The target was the acyl CoA binding protein from Lautropia.

Target sequence: MTGGYVMSSLEDAFRKAQQDVHDLSVPPGRIMQLRLYALFMQATSGNASGARPGFSDFEARSRWDAWQALSGLAREDAMSEYIAEAGRLKYRQLLGAV

Starting antibody Fv, with heavy (HC) and light (LC) chains each numbered sequentially: VH: QVQLVESGGGVVRPGRSLRLSCAASGFNFFMSSMNWVRQAPGKGLEWVAYISFGGYNKYYRDSVKGRFTISRDDSKNTLYLQMNSLRTEDTAVYYCAREFEYFGLHSYREKFMDVWGLGTTVTVSS VL: DIVMTQSPLSLSVTPGEPASISCRSSQSVVDSYGNNYLDWYLQKPGHSPQLLIYLASNRFSGVPDRFSGSGSGTEYTLKISRVEAEDVGVYYCMQSLEVPYTFGQGTKLEIK

Predicted starting complex, target first:
Amino acid sequence: MTGGYVMSSLEDAFRKAQQDVHDLSVPPGRIMQLRLYALFMQATSGNASGARPGFSDFEARSRWDAWQALSGLAREDAMSEYIAEAGRLKYRQLLGAV
Amino acid sequence: QVQLVESGGGVVRPGRSLRLSCAASGFNFFMSSMNWVRQAPGKGLEWVAYISFGGYNKYYRDSVKGRFTISRDDSKNTLYLQMNSLRTEDTAVYYCAREFEYFGLHSYREKFMDVWGLGTTVTVSS
Amino acid sequence: DIVMTQSPLSLSVTPGEPASISCRSSQSVVDSYGNNYLDWYLQKPGHSPQLLIYLASNRFSGVPDRFSGSGSGTEYTLKISRVEAEDVGVYYCMQSLEVPYTFGQGTKLEIK
Repeated sequence: MTGGYVMSSLEDAFRKAQQDVHDLSVPPGRIMQLRLYALFMQATSGNASGARPGFSDFEARSRWDAWQALSGLAREDAMSEYIAEAGRLKYRQLLGAV
Repeated sequence: QVQLVESGGGVVRPGRSLRLSCAASGFNFFMSSMNWVRQAPGKGLEWVAYISFGGYNKYYRDSVKGRFTISRDDSKNTLYLQMNSLRTEDTAVYYCAREFEYFGLHSYREKFMDVWGLGTTVTVSS
Repeated sequence: DIVMTQSPLSLSVTPGEPASISCRSSQSVVDSYGNNYLDWYLQKPGHSPQLLIYLASNRFSGVPDRFSGSGSGTEYTLKISRVEAEDVGVYYCMQSLEVPYTFGQGTKLEIK
């Protein structure tokens, strides 16, 4: 890692999970993608803020709604849930690649 | 088989428009931030635009701001660059690039462009 | 905008010998946590750019260990301990601390 910052074991796992989700060769379906997005946003930015996207931007609105639904979840808990989901998806991908 | 493939380039006169597409496969496009980077003939690399995963943050180099629009369609795994009011100085090979971004606690951040497309050529000439 | 200046702009190296490329930024590319947002890319002839080094000194996956990066603040160096024929191309530094992301002018590496 770069100087001046030492990651905790949770942060190491979160970094790994972010890479694994990024590199999924067969991405999960939309519901799981929205859940990954929401957990990531809650973990990195906390509770959803700003204006809800308008009706004409359905994709942005869905992402914001998924994030907003996690409001109040502690950042570390969102990290742990993200890590767990990434692990399950990677395991499923490994089995499917056979 | 992570792959980015650009298309939509061509030869046009100044003042016209083009829309570039960047088709992604073999990775999770939905969770990836994306960039456009261009290279004029015989010249160096020049960053053009960025769009975050989720699409909330978009940034442009000043020379294209107001003329170019970056966008994404996550249901099609496709990144776009709408280029309006094209000028001769926009002549370049345009690359799309995937950006990995790690976000840690206390605003700690890593980011780098780890996957690049093959490029599509845009020529703006009279 | 942060201006990135590379030196030299052209480099001719005998195979097996070392090479060194400098990159200087017009202002610091270091964040408040000490991270150096300076990356190195190689563009081989006829190919797209490929990442070599990120955050000044981290070697990207699959990049040979003869490549190393160092530096901090406004001064950065890419070193190749033993140049091979496959290393031919144009090397770019880039800062990603702030938008617009900016590249150096490129350093063309050739084999003697």

Nothing was measured; every structure and outcome here was computed by a prediction model.

Given HC Y102L, the design was expected to fall short of the starting antibody in binding the target. In CDR-H3, the tyrosine had rested against target M7, R15 and Q18 and hydrogen-bonded to the backbone of target E11. The leucine design could not be placed reliably, so its contacts were unknown. Leucine is shorter and has neither a ring nor a hydroxyl, and it probably could not cover the same surface. The starting antibody remained the current lead.

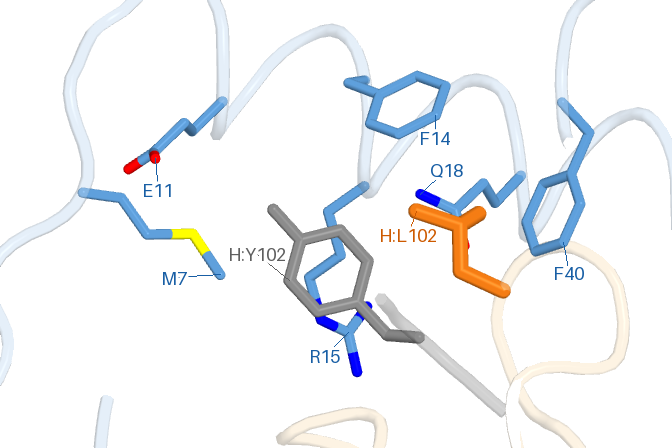
HC Y102L overlaid on the earlier pose near target M7, E11, R15 and Q18, with the old side chain gray, the new one orange and target residues blue. Throughout, dashed lines are the polar contacts of just the one model drawn; some don't hold up in repeat predictions, and the text doesn't count them.

With HC R98Q engineered in, the antibody was predicted to be a far looser partner for the target. This CDR-H3 arginine had formed a salt bridge with target D23, and it lay against target H22 while hydrogen-bonding to both its side chain and backbone. No dependable binding geometry emerged with glutamine. Losing the positive charge and some reach was a plausible cause, and arginine was kept.

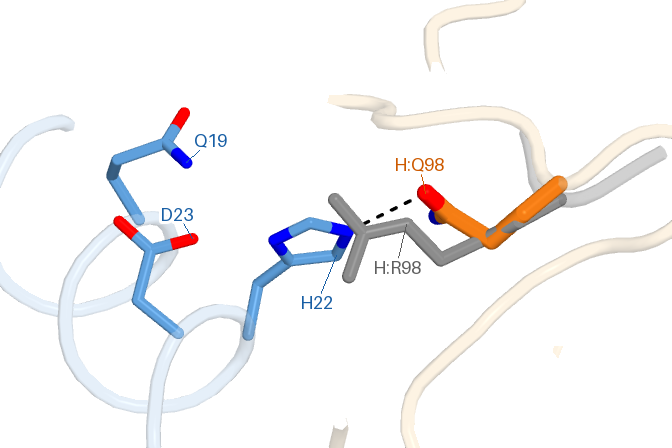
HC R98Q beside target Q19, H22 and D23.

When HC F27E was introduced into the current lead, modelled binding declined sharply. The CDR-H1 phenylalanine had only grazed target H22, L24, S25 and P27, yet the glutamate design had no trustworthy placement. Such light contacts did not explain so large a loss. The ring may have supported the shape of the loop, a role poorly suited to a charged side chain.

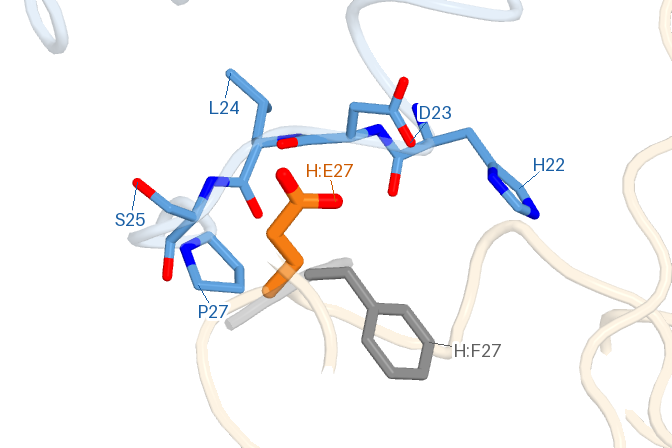
HC F27E overlaid on the earlier pose near target H22, L24, S25 and P27.

The HC N28T substitution hurt predicted binding badly. The CDR-H1 asparagine had hydrogen-bonded to target Q33 and the backbone of target V21, paired its own backbone with those of target H22 and L24, and sat against target H22 and P27. The threonine complex was too uncertain to interpret. An amide can donate and accept hydrogen bonds through separate atoms, and the shorter, branched threonine probably could not sustain that network.

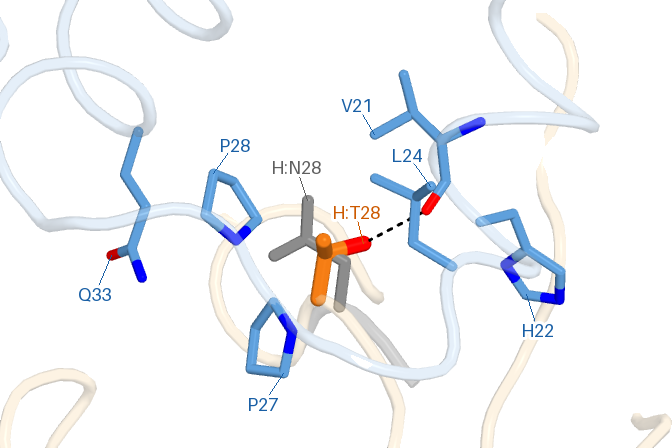
HC N28T among target V21, H22, L24, P27 and Q33.

Given HC G54D and HC F112Y together, the design was expected to surpass the current lead in binding by a wide margin. In CDR-H2, the glycine backbone had hydrogen-bonded to target R63; the aspartate instead packed against target Y37 and R63 and hydrogen-bonded to Y37. In CDR-H3, HC F112 had made no consistent contact, whereas tyrosine brushed target R15 and Q19. Meanwhile HC F30 lost its packing with target L34 and Y37, as did HC M31 with target L36. An acid near an arginine and a hydroxyl near polar residues could both have helped, but neither substitution was tested alone. Both were carried forward in the new lead.

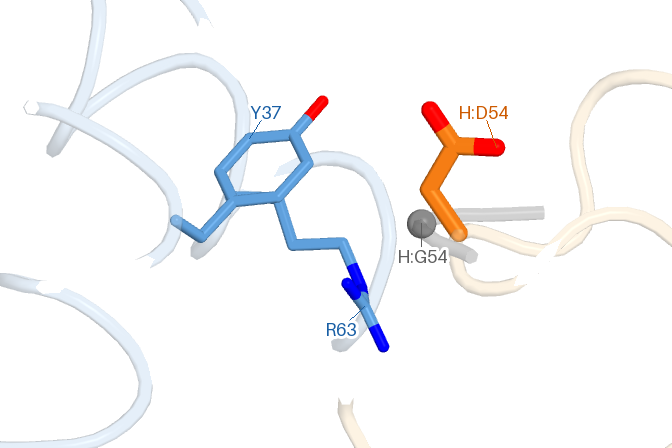
HC G54D beside target Y37 and R63.

With HC Y102E and LC Y33H built in, the antibody was computed to be a much looser partner. HC Y102 had lain across target M7, F14, R15 and Q18, and LC Y33, in CDR-L1, had met target Y5. The model found no convincing arrangement for the new design. The loss fitted a preference for a large ring at HC 102, as the leucine result had suggested, although the LC substitution could also have contributed.

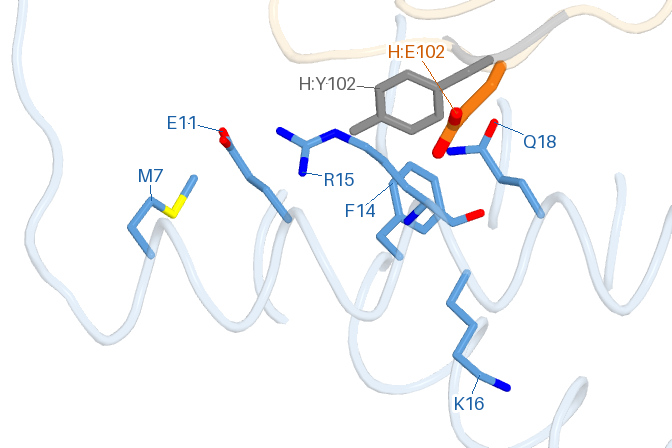
HC Y102E near target M7, E11, F14, R15 and Q18.

When HC Y112Q was introduced, predicted binding declined. The tyrosine had made glancing contact with target R15 and Q19, while glutamine skimmed only R15. That small difference was a thin explanation, and the ring may also have braced CDR-H3. The result showed that the position mattered, without settling whether tyrosine was better than the original phenylalanine.

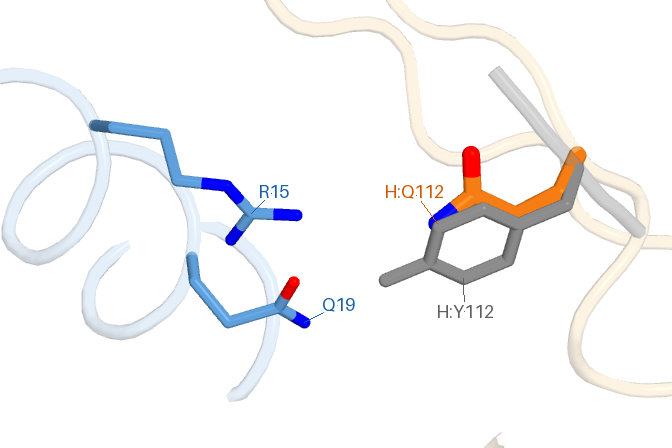
HC Y112Q beside target R15 and Q19.

The HC N28S substitution hurt modelled binding. Serine kept the hydrogen bonds to the backbones of target V21 and H22 and still lay against H22, but the bonds to target L24 and Q33 were gone. Nearby, HC F30 traded target R63 for P28, HC M31 left target Y37, and HC D54 exchanged its packing against target R63 for a backbone hydrogen bond. Serine seemed too short to bridge the site as asparagine had.

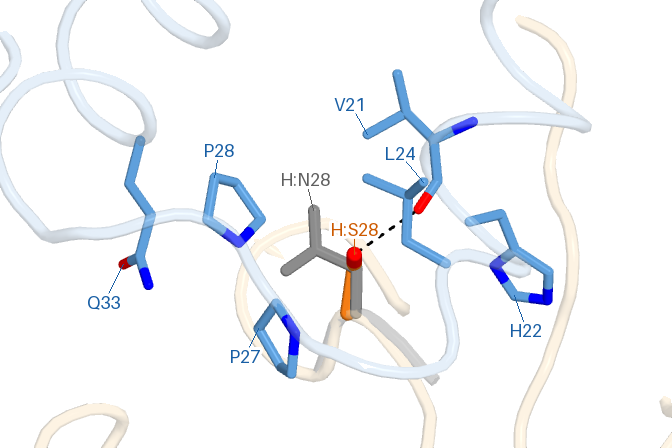
HC N28S among target V21, H22, L24 and Q33.

Given LC N58S, the design was expected to roughly equal the current lead in binding. Neither residue at this CDR-L2 position held a lasting contact with the target, which fitted a neutral exchange of small polar side chains. Packing was lost between HC Y102 and target M7 and between LC Y33 and target Y5, at no evident cost. The substitution was not kept.

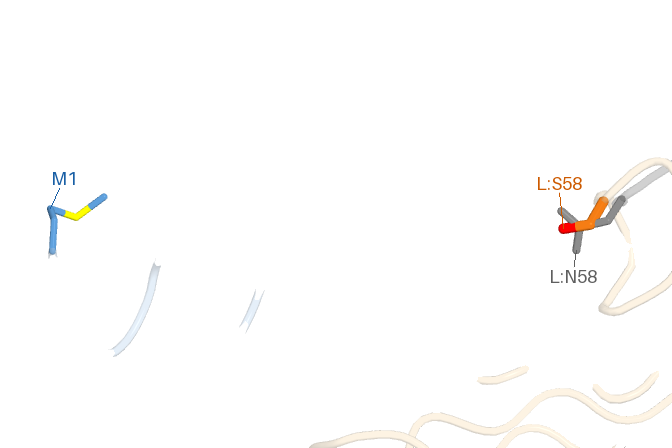
LC N58S with target M1.

With HC S32T engineered in, the antibody was predicted to be a tighter partner. The CDR-H1 serine had hydrogen-bonded to target H22; threonine preserved that bond and also packed against the histidine. Its extra methyl group probably filled a little space while the hydroxyl continued to serve as before. This design became the current lead.

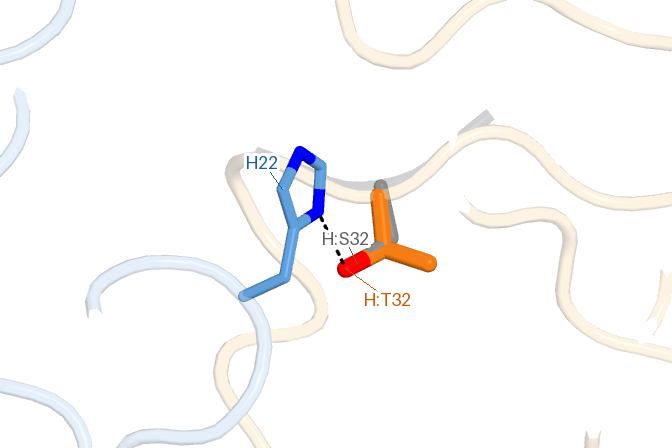
HC S32T beside target H22.

When HC G26R and LC G34R were introduced together, computed binding held about steady. Like the glycines before them, the CDR-H1 arginine only grazed target D23, L24 and S25, and the CDR-L1 arginine only grazed target G3. HC F53 gained a backbone hydrogen bond to target R63, but neither new charge formed a salt bridge. Both positions appeared peripheral, and the glycines were retained.

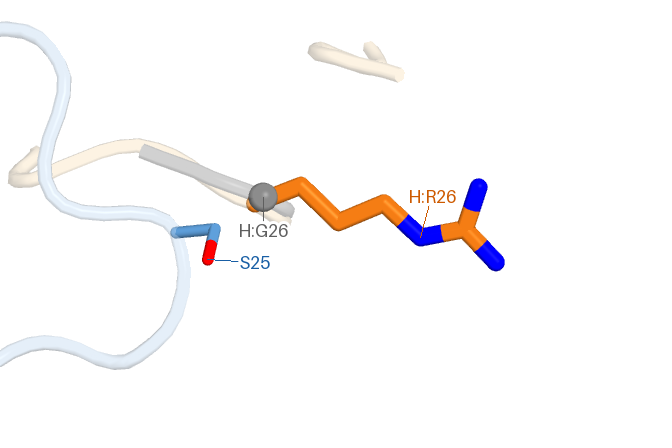
HC G26R near target S25.

The HC N28T substitution, now made in the updated lead, again hurt predicted binding severely. This time the contacts could be read. Threonine hydrogen-bonded to the backbone of target V21 and packed against target V21, L24 and P27, but it lost the bond to target Q33, the backbone pairing with target H22 and L24, and the packing against H22. HC T32 also lost its hydrogen bond to target H22, HC D114 gained one, and HC D54 stopped packing against target R63. Branching close to the backbone may have shifted the loop, which would explain why threonine cost more than serine had.

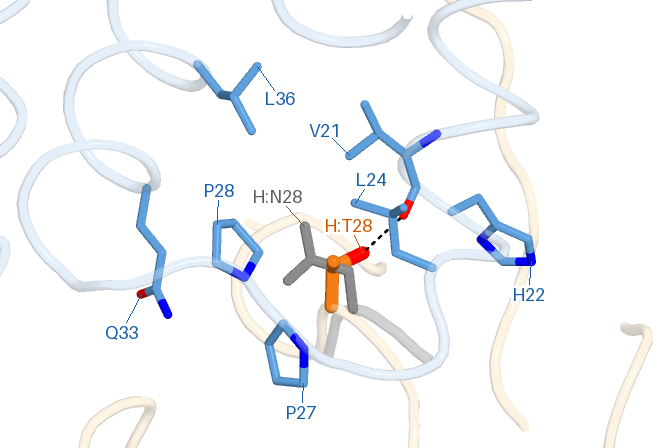
HC N28T among target V21, H22, L24, P27, Q33 and L36.

Given HC F30E, the design was expected to bind less well than the current lead. The CDR-H1 phenylalanine had rested on target Q33 and R63. Glutamate stayed against Q33 and formed a salt bridge with R63, but packing was lost between HC M31 and target Y37 and between HC D54 and target R63. The ion pair apparently did not repay the loss of the ring, perhaps because HC D54 and HC D74 already supplied negative charge there.

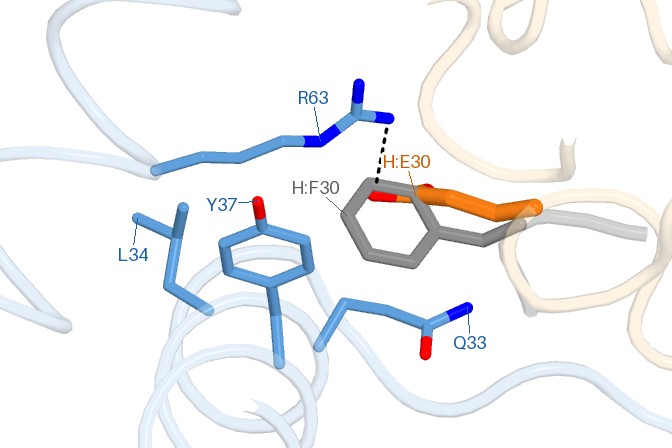
HC F30E near target Q33, Y37 and R63.

With HC M31F built in, the antibody was modelled as a tighter partner. The CDR-H1 methionine had contacted target V21, Y37 and F40; phenylalanine kept V21 and Y37 and met L36 in place of F40. Farther away, HC Y108 gained a hydrogen bond to target T2. A rigid ring plausibly fitted this hydrophobic patch between helices better than a flexible chain did. The design was adopted as the current lead.

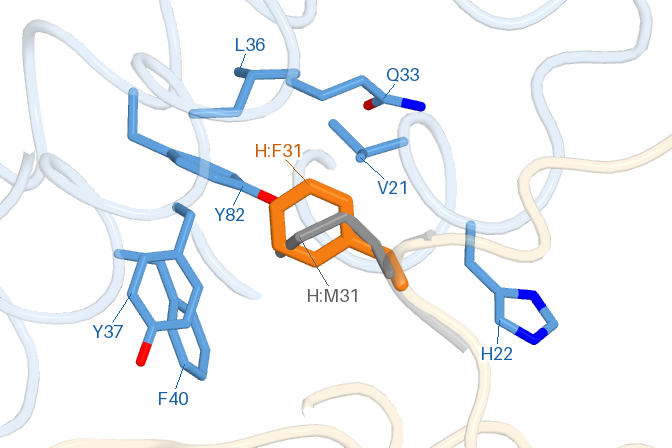
HC M31F among target V21, L36, Y37 and F40.

When LC G34S was introduced, predicted binding stayed essentially level. Serine, like glycine, made only fleeting contact with target G3, consistent with a tolerant position at the rim. The hydrogen bond from HC Y108 to target T2 disappeared, suggesting that it contributed little. The current lead was unchanged.

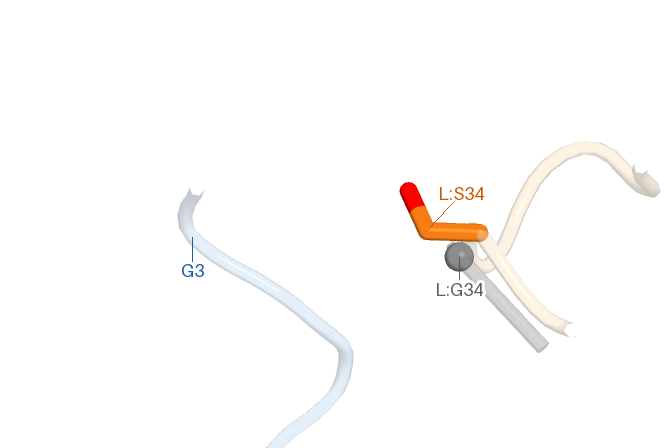
LC G34S near target G3.

The paired HC Y102H and HC Y108I substitutions hurt computed binding. HC Y102 had covered target M7, F14, R15 and Q18, whereas histidine reached only R15. HC Y108, also in CDR-H3, had packed against target Y5 and M7 and bonded to target T2, whereas isoleucine made no persistent contact. HC Y112 lost a hydrogen bond to target Q19 and LC Y33 left target Y5, although HC D54 gained a bond to target Y37. The smaller side chains probably covered too little surface, but their separate costs could not be assigned.

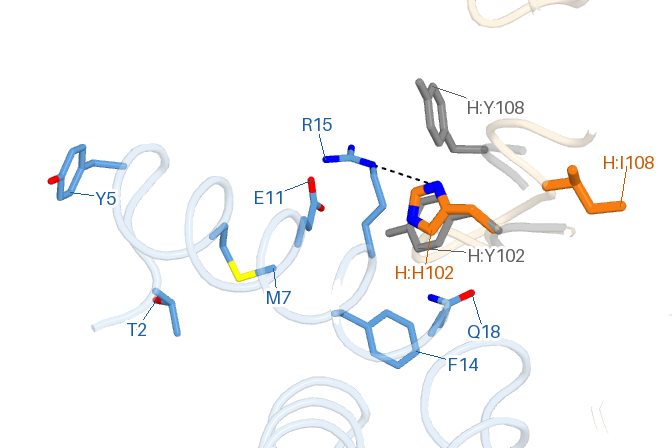
HC Y102H and HC Y108I near target T2, Y5, M7, F14, R15 and Q18.

Given HC F100D, the design was expected to fall far short of the current lead in binding. This CDR-H3 ring had lain along a target helix, over Q18, Q19 and H22. With aspartate, the position of the antibody on the target was unresolved. Although those target residues are polar, their flat amide and imidazole groups can pack well against a ring, and a short acid would likely have been costly to bury there.

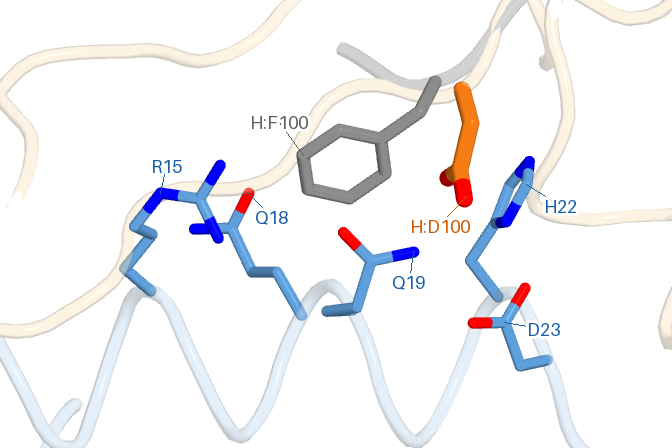
HC F100D overlaid on the earlier pose near target Q18, Q19, H22 and D23.

The HC F30Y substitution was about neutral for predicted binding. Tyrosine kept the packing against target Q33 and R63 and added hydrogen bonds to target E59 and R63. HC D54 gained a backbone bond to target R63, and HC Y108 lost its bond to target T2. The new bonds may merely have replaced bonds to water. Taken with the glutamate result, this suggested that the ring mattered most, and phenylalanine was kept.

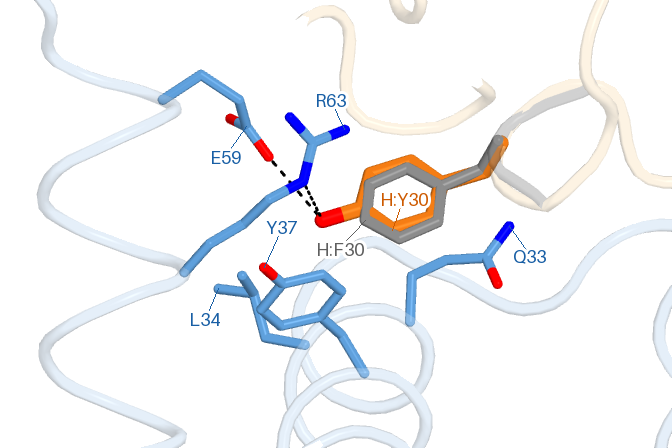
HC F30Y near target Q33, E59 and R63.

The best design overall carried HC M31F, S32T, G54D and F112Y with an unchanged LC. It was predicted to bind far better than the starting antibody, and its interface was modelled with confidence.

Final sequence: VH: QVQLVESGGGVVRPGRSLRLSCAASGFNFFFTSMNWVRQAPGKGLEWVAYISFDGYNKYYRDSVKGRFTISRDDSKNTLYLQMNSLRTEDTAVYYCAREFEYFGLHSYREKYMDVWGLGTTVTVSS VL: DIVMTQSPLSLSVTPGEPASISCRSSQSVVDSYGNNYLDWYLQKPGHSPQLLIYLASNRFSGVPDRFSGSGSGTEYTLKISRVEAEDVGVYYCMQSLEVPYTFGQGTKLEIK

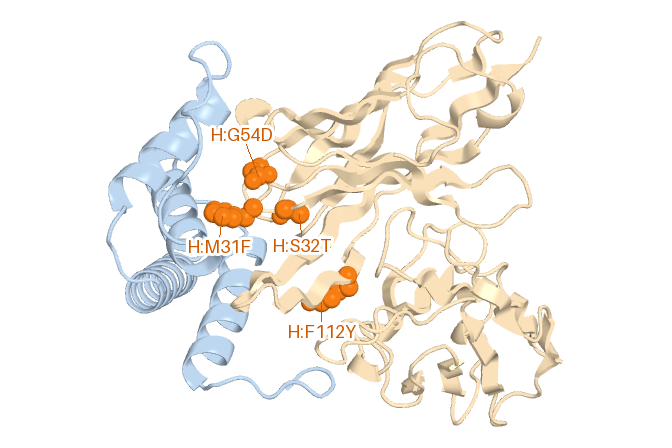
The whole final complex, with the target pale blue, the antibody pale orange and side chains that differ from the start shown as orange spheres.

The predictions favored an interface carried by the HC loops, with target H22 as a hub. Around it they preferred asparagine at HC 28 to bridge the target backbone and Q33, threonine at HC 32 for both hydrogen bonding and packing, and arginine at HC 98 to pair with target D23. Aromatic rings were favored at HC 100 and 102 along the target helix from F14 to H22, at HC 31 against target V21, L36 and Y37, and at HC 30, where phenylalanine and tyrosine served about equally. Aspartate at HC 54 and tyrosine at HC 112 were favored as a pair, and support for tyrosine at HC 108 likewise came only from a combined design. HC F53, F103 and L105 added packing but were never varied.

The predictions disfavored acids in place of the rings at HC 27, 30 and 100, smaller side chains at HC 102 and 112, serine or threonine at HC 28, and glutamine at HC 98. Substitutions tried at HC 26, LC 34 and LC 58 offered no gain. On this target, the model favored added packing that preserved the hydrogen bonds around target H22, while an extra salt bridge or hydrogen bond did not by itself ensure better predicted binding.